The target was the chemotaxis protein CheW from Helicobacter.

Target sequence: MNEQLKEVFDKQQNKKPTGEGVGFDEETLQVISFDVGSEEFAVPILNVKEIVKPIDYTRVPGTPNYVMGVFSLRGSIFPLINLRLRFGLSAIKQDQDTRYLVVYHKDEVVGFVIDKLNEAVRINYSDIDPVPDTISESEELMQGIGKREDRLITILRVENLLKRVF

Starting nanobody binder, numbered sequentially along its chain: QVQLQESGGGLVQAGGSLRLSCAASGTIDSLNGMGWYRQAPGKQREWVAGIISLGATVYADFVKGRFTISRDNAKNTVFLQMNSLKPEDTAVYYCNRGARRRTSGGEPWGKGTQVTVSS

Computed backbone of the complex, before any changes:
């Protein structure tokens, strides 16, 4: 487990024990929470490969504006996507909170630039509102809207988030 | 900087309707996640409704079925349609960035728009 991902687990505010709670609580979803703009998003923790601080990337011509390029991580090359631009927000200058969230589904791996990493969050499925099916194409990126205390967390559908990266 | 201006409030009888507007000027991402809030005198500001950047809408339980949030990106405007108004809906209504902001938020609030519902 890389140090950034371990730090997320160490900062977890949920009191549920990791090994004991996972196998016995089929009613919750565990996610890694992060900020993009003024909103909180998350992906299922099982789809997170790695979280790293920004590293150099190589621009790839002829790609959509939200594709920053490719970056190398331990000998493997991955696409790097600007989530702000993917979601229709303005880009910002990176700072000390910026992270690359490396996400995978099956054989596809993509890095996403996020504004700030938060923590692992366990959300009851009963607290996840479904997204209406036919509002827009951007809604295919959402698995649901998690409500936890006073937080509103958009849970992303990883298979669709990785689809059509190029 | 994004500038937000609330309008559309007024005096209405119970059971009536009002449509609030939140006009934004400034950067292109001003409407990508927006929320409505309200504050009655002597009470804490409370979240009413939100529209997230990806388009989904979310509502507080006390307004479900009565209020509808929407946006018109061409006009840089977010709306709150309020139907079946009750005297307890009387408050100053505010919009702000983020579909639902935590209370420890940094961005300043505008002056809001007064909604008064008479019995």
């Amino acid at each position: 487990m890389n140090e950034q991902l371990k730090e997320v687990f160490d900062k977890q505010q949920n009191k549920k024990p990791t090994g004991e709670g996972v196998g016995f609580d089929e009613e919750t979803l565990q996610v890694i929470s992060f900020d993009v703009g003024s909103e909180e998003f998350a992906v299922p923790i099982l789809n997170v490969k790695e979280i790293v601080k920004p590293i150099d990337y190589t621009r790839v011509p002829g790609t959509p504006n939200y594709v920053m390029g490719v970056f190398s991580l331990r000998g493997s090359i991955f696409p790097l996507i600007n989530l702000r631009l993917r979601f229709g927000l303005s880009a910002i200058k990176q700072d000390q909170d910026t992270r690359y969230l490396v996400v995978y589904h099956k054989d596809e791996v993509v890095g996403f630039v996020i504004d700030k990493l938060n923590e692992a969050v366990r959300i009851n499925y009963s607290d996840i509102d479904p997204v209406p099916d036919t509002i827009s194409e951007s809604e295919e990126l959402m698995q649901g809207i998690g409500k936890r205390e006073d937080r509103l967390i958009t849970i992303l559908r990883v298979e669709n988030l990785l689809k059509r990266v190029f | 900087q994004v500038q937000l201006q609330e309008s559309g409030g007024g005096l209405v009888q119970a059971g009536g309707s009002l449509r609030l507007s939140c006009a934004a000027s400034g950067t292109i991402d001003s409407l990508n996640g927006m929320g409505w809030y309200r504050q009655a005198p002597g009470k804490q500001r409370e979240w009413v409704a939100g529209i997230i950047s990806l388009g989904a809408t979310v509502y507080a339980d006390f307004v479900k079925g009565r209020f509808t949030i929407s946006r018109d990106n061409a006009k840089n405007t977010v709306f709150l349609q309020m139907n079946s108004l009750k005297p307890e809906d009387t408050a100053v209504y505010y919009c702000n960035r983020g579909a639902r902001r935590r209370t420890s938020g940094g961005e300043p609030w505008g002056k809001g728009t007064q909604v008064t519902v008479s019995s």

All structures and binding effects described here were computed, and experiments would be needed to confirm them.

## Step 1: positions 31, 52 and 99

With binder leucine 31 changed to isoleucine, isoleucine 52 to valine and alanine 99 to glycine, binding was expected to increase over the starting design. In CDR1, Ile31 reached the target's Leu89, where leucine had made no steady contact. In CDR2, Val52 exchanged the target's Met142 and Thr154 for Ile145, while Gly99 in CDR3 only grazed the surface. No substitution could be credited alone, and all three entered the current lead.

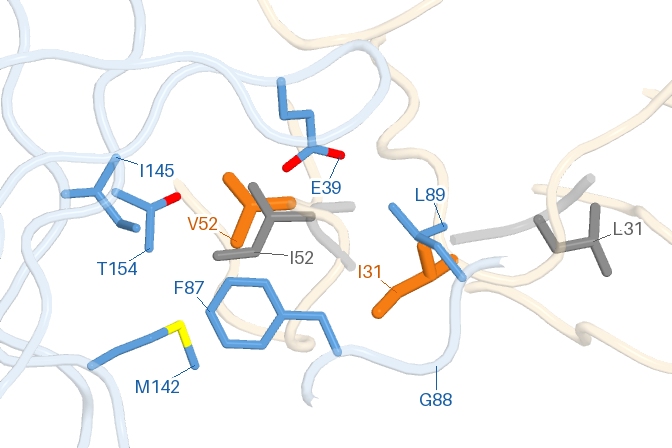
Isoleucine 52 to valine and leucine 31 to isoleucine near the target's Leu89, Met142 and Ile145, with old side chains gray, new ones orange and target residues blue. Here and below, any dashes link polar atoms that lie close in one sampled model; the text follows the consensus of the predictions, so the two can differ.

## Step 2: position 56

Alanine 56 to glycine was predicted to be highly favorable. Alanine had rested against the target's Met142 and Ile145, which glycine only brushed. However, the binder's Trp47 now met the target's Lys147, and its Val58 and Tyr59 backbone engaged the target's Asp129. Removing the methyl group probably let CDR2 settle more comfortably. The glycine was kept.

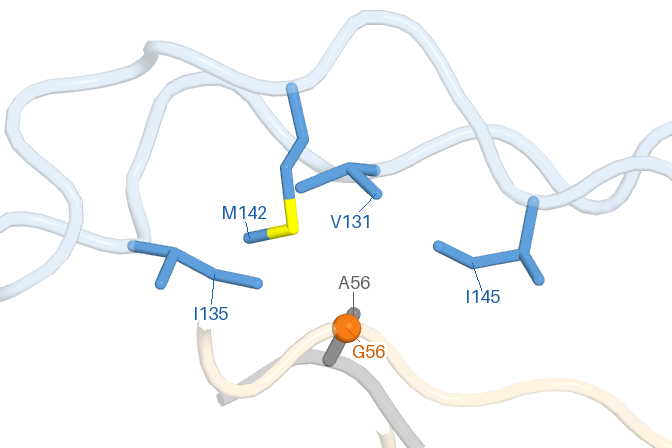
Alanine 56 to glycine beside the target's Val131, Met142 and Ile145.

## Step 3: positions 99 and 103

With glycine 99 to phenylalanine and threonine 103 to asparagine, predicted engagement of CheW fell sharply below that of the current lead. Phe99 lay against the target's Leu152, but Asn103 lost threonine's hydrogen bond to the target's Asp150. The binder's Trp47 and Tyr59 also lost contacts, suggesting a disturbance beyond CDR3.

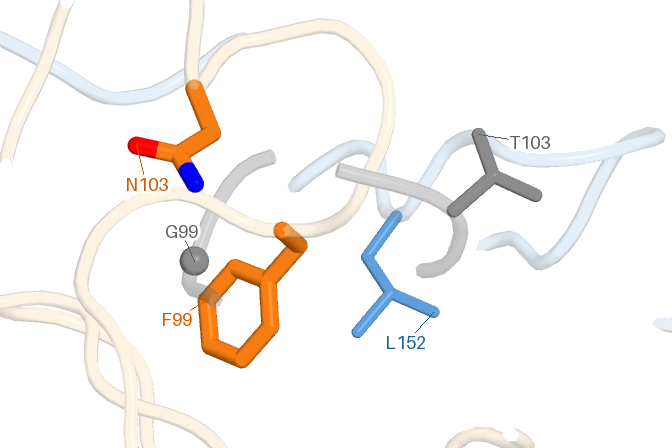
Glycine 99 to phenylalanine and threonine 103 to asparagine with the target's Leu152, the old binder overlaid on the new pose.

## Step 4: position 54

Following leucine 54 to isoleucine, the modelled complex was less stable. Isoleucine kept leucine's hydrophobic partners on the target, Phe41, Phe87 and Met142, and added Thr154. The contacts thus did not explain the loss, although branching nearer the backbone may have fitted less well.

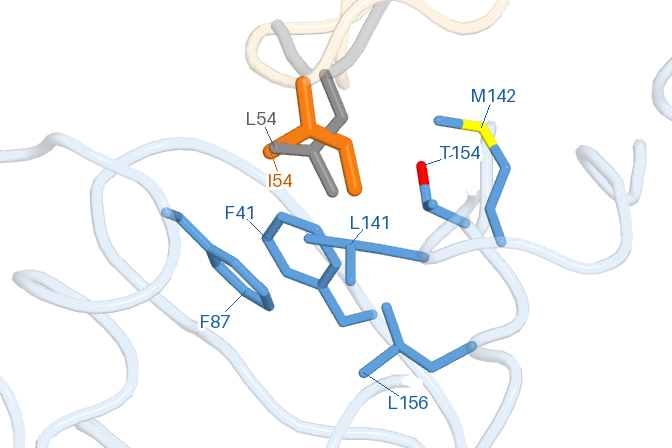
Leucine 54 to isoleucine among the target's Phe41, Phe87, Met142 and Thr154.

## Step 5: positions 54 and 101

Applied to the current lead, leucine 54 to methionine and arginine 101 to tyrosine strongly disfavored predicted binding. Met54 reached further, adding the target's Leu141 and Leu156. Tyr101 gave up arginine's salt bridge to the target's Asp150 and hydrogen-bonded to Asp35 instead. The binder's Asp61 also lost its salt bridge to the target's Lys147. The lost charge pairs may have outweighed the extra packing.

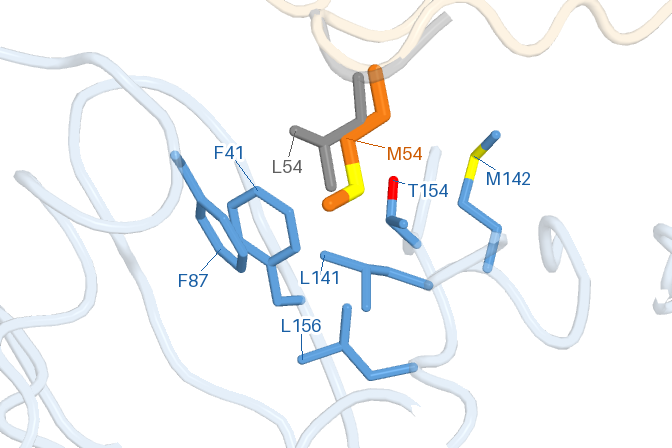
Leucine 54 to methionine among the target's Phe41, Phe87, Leu141 and Leu156.

## Step 6: position 52

For valine 52 to glycine, the computed result was a loss in binding. Valine had covered the target's Ile145, whereas glycine merely skimmed Glu39. The binder's Trp47 and Val58 also left the target's Lys147, so a small hydrophobic side chain here appeared to support the neighboring contacts.

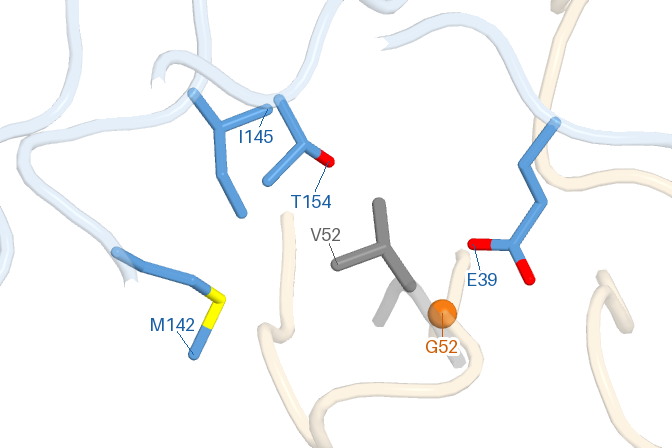
Valine 52 to glycine near the target's Glu39 and Ile145.

## Step 7: positions 32, 52 and 100

Once asparagine 32 became serine, valine 52 isoleucine and arginine 100 glycine, binding was expected to decrease greatly. Ser32 remained peripheral, and Ile52 added the target's Met142 and Thr154. Gly100 lost both of arginine's links to the target, a salt bridge to Asp35 and a backbone hydrogen bond to Leu152. This was a plausible cause, though not an isolated one.

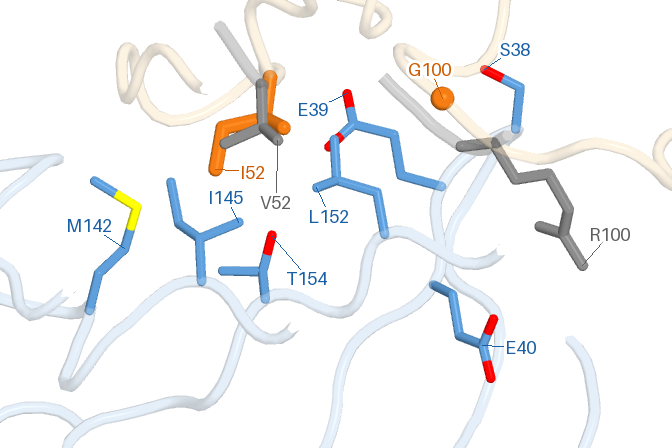
Valine 52 to isoleucine and arginine 100 to glycine near the target's Met142, Ile145 and Leu152.

## Step 8: positions 56, 99 and 100

Glycine 56 to alanine, glycine 99 to alanine and arginine 100 to glycine were together predicted to be highly unfavorable. Ala99 made little contact, Gly100 again lost both links, and the binder shifted on the target. Ala56 returned to the target's Met142 and Ile145 while the binder contacts gained through Trp47 and Val58 in step 2 disappeared, consistent with a need for glycine at 56.

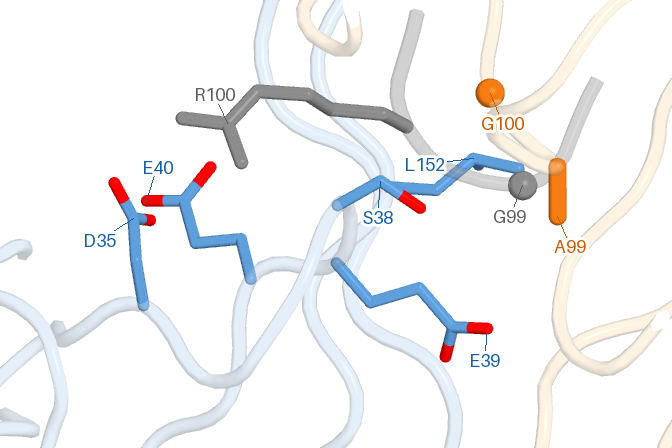
Arginine 100 to glycine and glycine 99 to alanine near the target's Asp35, Glu39 and Leu152.

## Step 9: positions 52 and 99

With valine 52 to glycine and glycine 99 to alanine, modelled engagement waned. Ala99 rested on the target's Glu39, but the target's Ile145 again lost its valine partner, and the binder's Trp47 and Tyr59 lost contacts. Alanine did not make up for the missing valine.

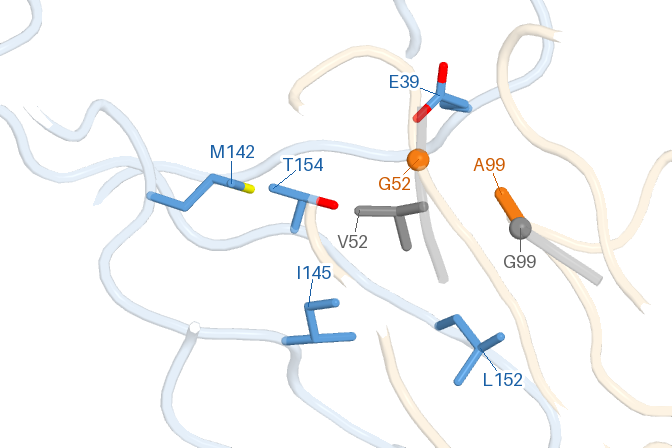
Valine 52 to glycine and glycine 99 to alanine near the target's Glu39 and Ile145.

## Step 10: positions 56, 100 and 101

Following glycine 56 to alanine, arginine 100 to glycine and arginine 101 to tyrosine, the predicted complex was much less stable. Tyr101 lay against the target's Asp150 and Arg151, but both arginines' salt bridges were gone. With Ala56 restored, the contacts gained in step 2 vanished too, so either loop could have contributed.

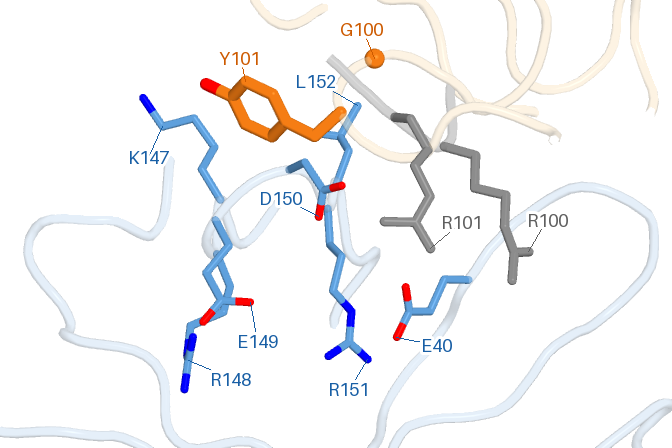
Arginine 101 to tyrosine and arginine 100 to glycine near the target's Asp150, Arg151 and Leu152.

## Step 11: positions 53 and 58

Serine 53 to arginine with valine 58 to alanine favored binding in the model. Arg53 lost serine's side-chain hydrogen bond to the target's Glu39 but kept the backbone one. Its greater reach let it bond to the target's backbone at Phe87 and Gly88 and lie along Leu89. Ala58 retained the target's Asp129, Ile145 and Lys147, releasing only Leu152. The pair, never separated, joined the current lead.

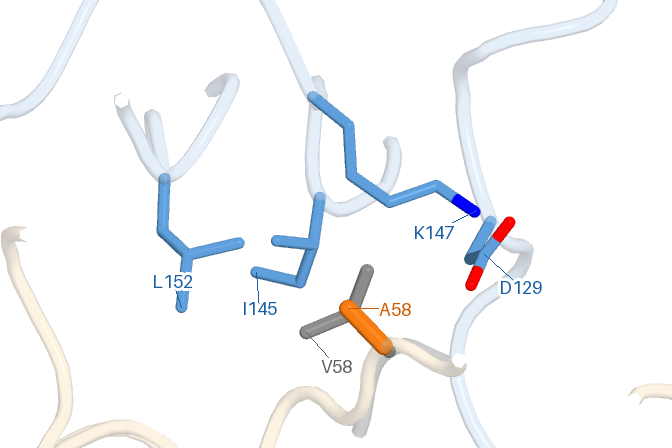
Valine 58 to alanine beside the target's Asp129, Ile145, Lys147 and Leu152.

## Step 12: positions 53, 58 and 102

For arginine 53 to phenylalanine, alanine 58 to arginine and arginine 102 to tyrosine, the computed result was a large loss in binding. Phe53 could not supply arginine's hydrogen bonds to the target's Phe87 and Gly88, and Tyr102 lost the bond to the target's Glu149 backbone. Arg58 gained a salt bridge to the target's Asp129, but its bulk may have displaced the binder's Trp47 and Tyr59, which both lost contacts.

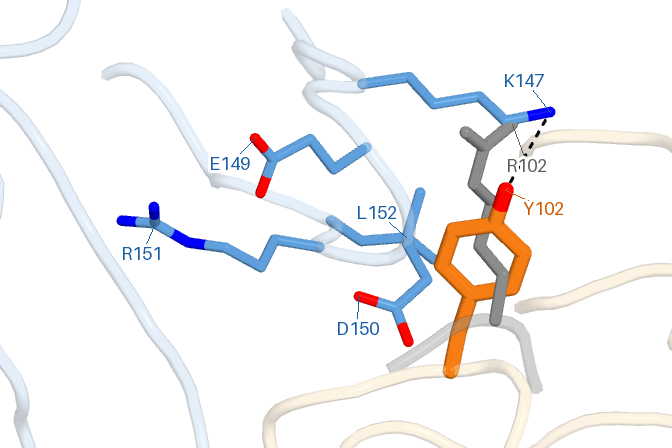
Arginine 102 to tyrosine near the target's Lys147, Glu149 and Asp150.

## Step 13: positions 53, 54 and 101

Once arginine 53 became asparagine, leucine 54 valine and arginine 101 asparagine, binding was expected to drop steeply. Asn53 still bonded to the target's Phe87 but missed Gly88 and Leu89, and Val54 no longer reached the target's Phe41. Asn101 stayed against the target's Asp150 and removed a like-charge pairing with Arg151, a relief apparently too small to offset the shortened CDR2 side chains.

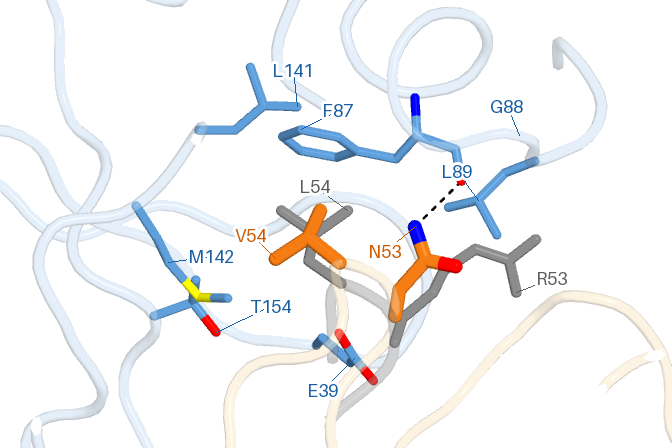
Leucine 54 to valine and arginine 53 to asparagine near the target's Phe87, Gly88 and Leu89.

## Step 14: position 52

Valine 52 to arginine was predicted to be unfavorable. Arginine kept the target's Ile145 and added Glu39 and Leu152, but formed no salt bridge, while the binder's Arg53, Arg102 and Thr103 each lost a contact. A long, charged side chain probably suited this largely hydrophobic spot poorly.

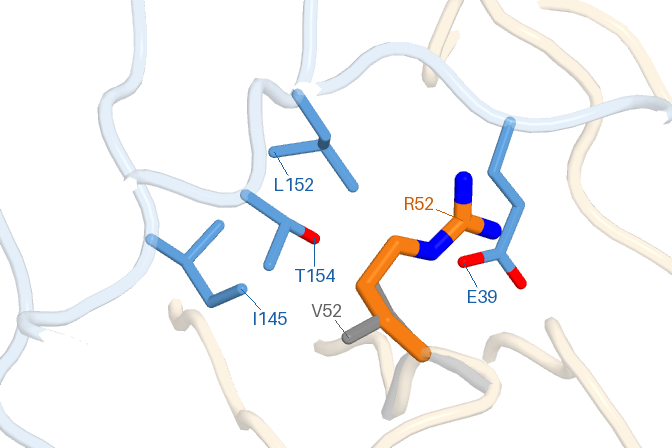
Valine 52 to arginine among the target's Glu39, Ile145 and Leu152.

## Step 15: positions 99 and 100

With glycine 99 to valine and arginine 100 to histidine, computed engagement weakened. Both new residues touched the target's Leu152, and His100 bonded to the target's Asp150 backbone, but arginine's links to Asp35 and the Leu152 backbone were lost. The binder's Arg102 also shed several partners, suggesting that CDR3 had rearranged.

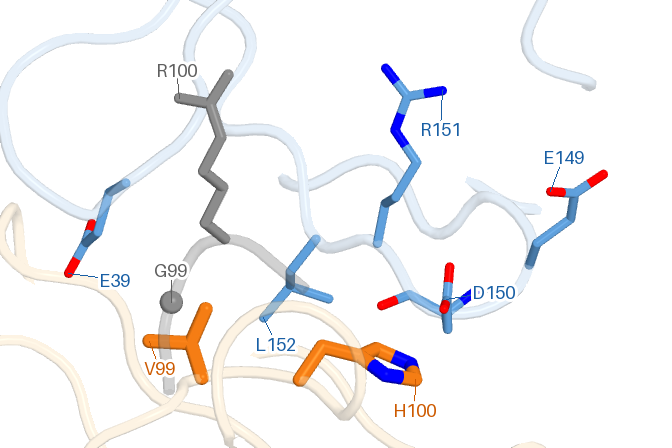
Arginine 100 to histidine and glycine 99 to valine near the target's Asp150 and Leu152, the old binder overlaid on the new pose.

## Step 16: position 102

Following arginine 102 to histidine, the modelled complex lost stability. Arginine had lain across the target's Lys147, Asp150 and Leu152, hydrogen-bonding to Glu149 and Asp150. Histidine only grazed the target elsewhere, at Asp35 and Lys116. The binder's Arg100 and Thr103 lost bonds as well, implying that Arg102 held the loop in place.

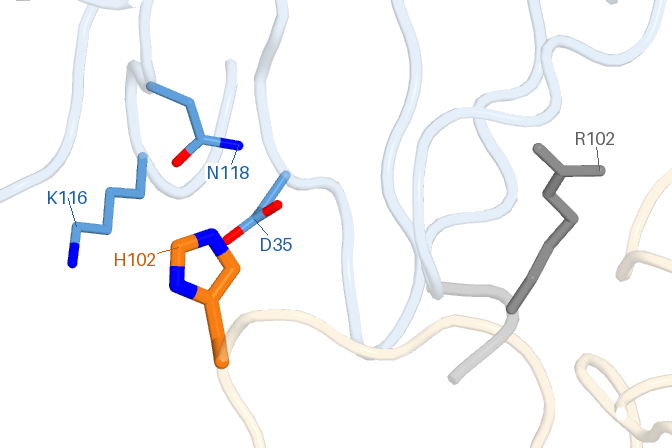
Arginine 102 to histidine near the target's Asp35 and Lys116, the old binder overlaid on the new pose.

## Step 17: positions 100 and 101

Applied to the current lead, arginine 100 to serine and arginine 101 to glutamate disfavored predicted binding. Ser100 preserved the backbone bond to the target's Leu152 but not the salt bridge to Asp35. Glu101 hardly met the target's Arg151 despite their opposite charges, perhaps because the adjacent Asp150 repelled it.

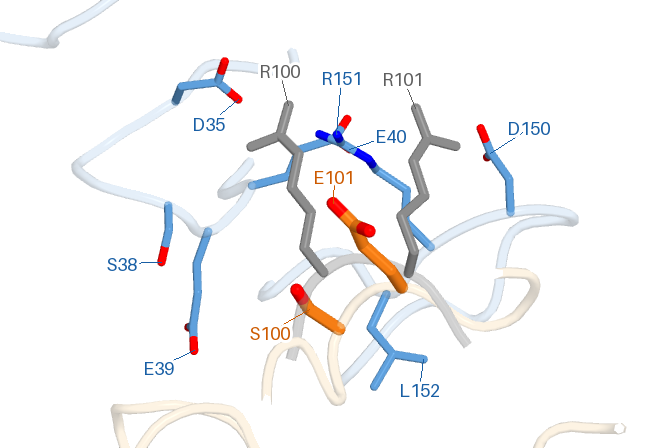
Arginine 100 to serine and arginine 101 to glutamate near the target's Asp35, Asp150 and Arg151.

## Step 18: positions 55 and 99

For glycine 55 to asparagine with glycine 99 to methionine, the computed result was a large loss in binding. Asn55, like glycine, only skimmed the target's Pro132 and Met142. Met99 lay against the target's Leu152, but the binder's Arg100 and Arg102 lost hydrogen bonds to the target's backbone, possibly through crowding.

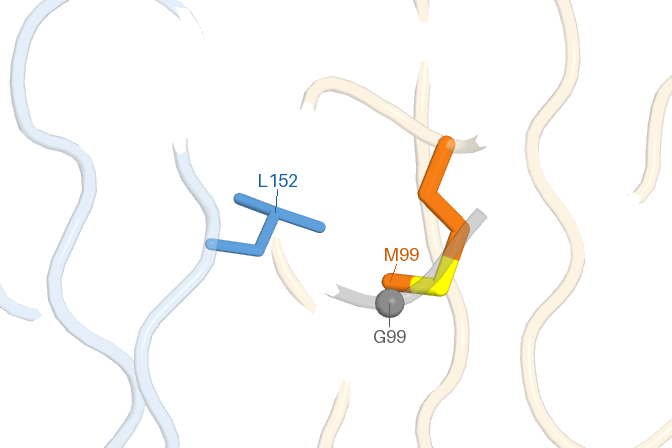
Glycine 99 to methionine beside the target's Leu152, the old binder overlaid on the new pose.

## The resulting design

The step 11 design was the best overall and was predicted to bind far better than the start. It carried Ile31, Val52, Arg53, Gly56, Ala58 and Gly99.

Final sequence: QVQLQESGGGLVQAGGSLRLSCAASGTIDSINGMGWYRQAPGKQREWVAGIVRLGGTAYADFVKGRFTISRDNAKNTVFLQMNSLKPEDTAVYYCNRGGRRRTSGGEPWGKGTQVTVSS

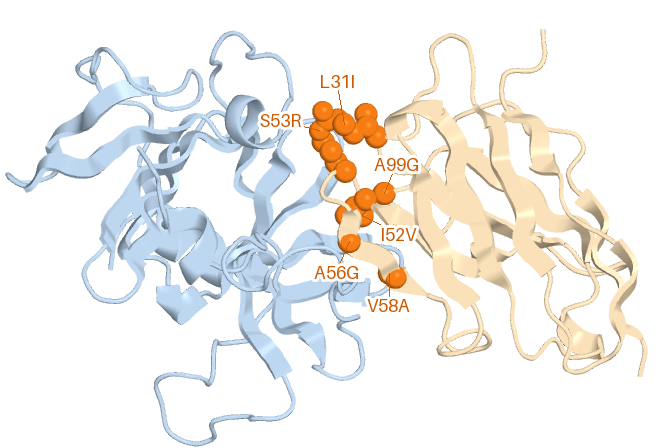
The final complex, with the target pale blue, the binder pale orange and side chains that differ from the start as orange spheres.

## What CheW wants from a binder

In CDR2, the predictions favored leucine at 54 against the target's Phe41, Phe87 and Met142, compact hydrophobic valine at 52 against Ile145, and above all glycine at 56. They also favored, as a pair, a small residue at 58 and arginine at 53 reaching the target's backbone at Phe87 and Gly88.

In CDR3, they favored arginine at 100 for the target's Asp35, and arginine at 102 with Thr103 for hydrogen bonds around the target's Asp150. Only position 102 was tested alone in this loop.

The predictions argued against glycine or arginine at 52, isoleucine at 54 and, less certainly, bulk at 99 or replacement of Arg101. Added local contacts often failed to help when the binder's Trp47, Tyr59 and Asp61 lost their hold around the target's Asp129 and Lys147.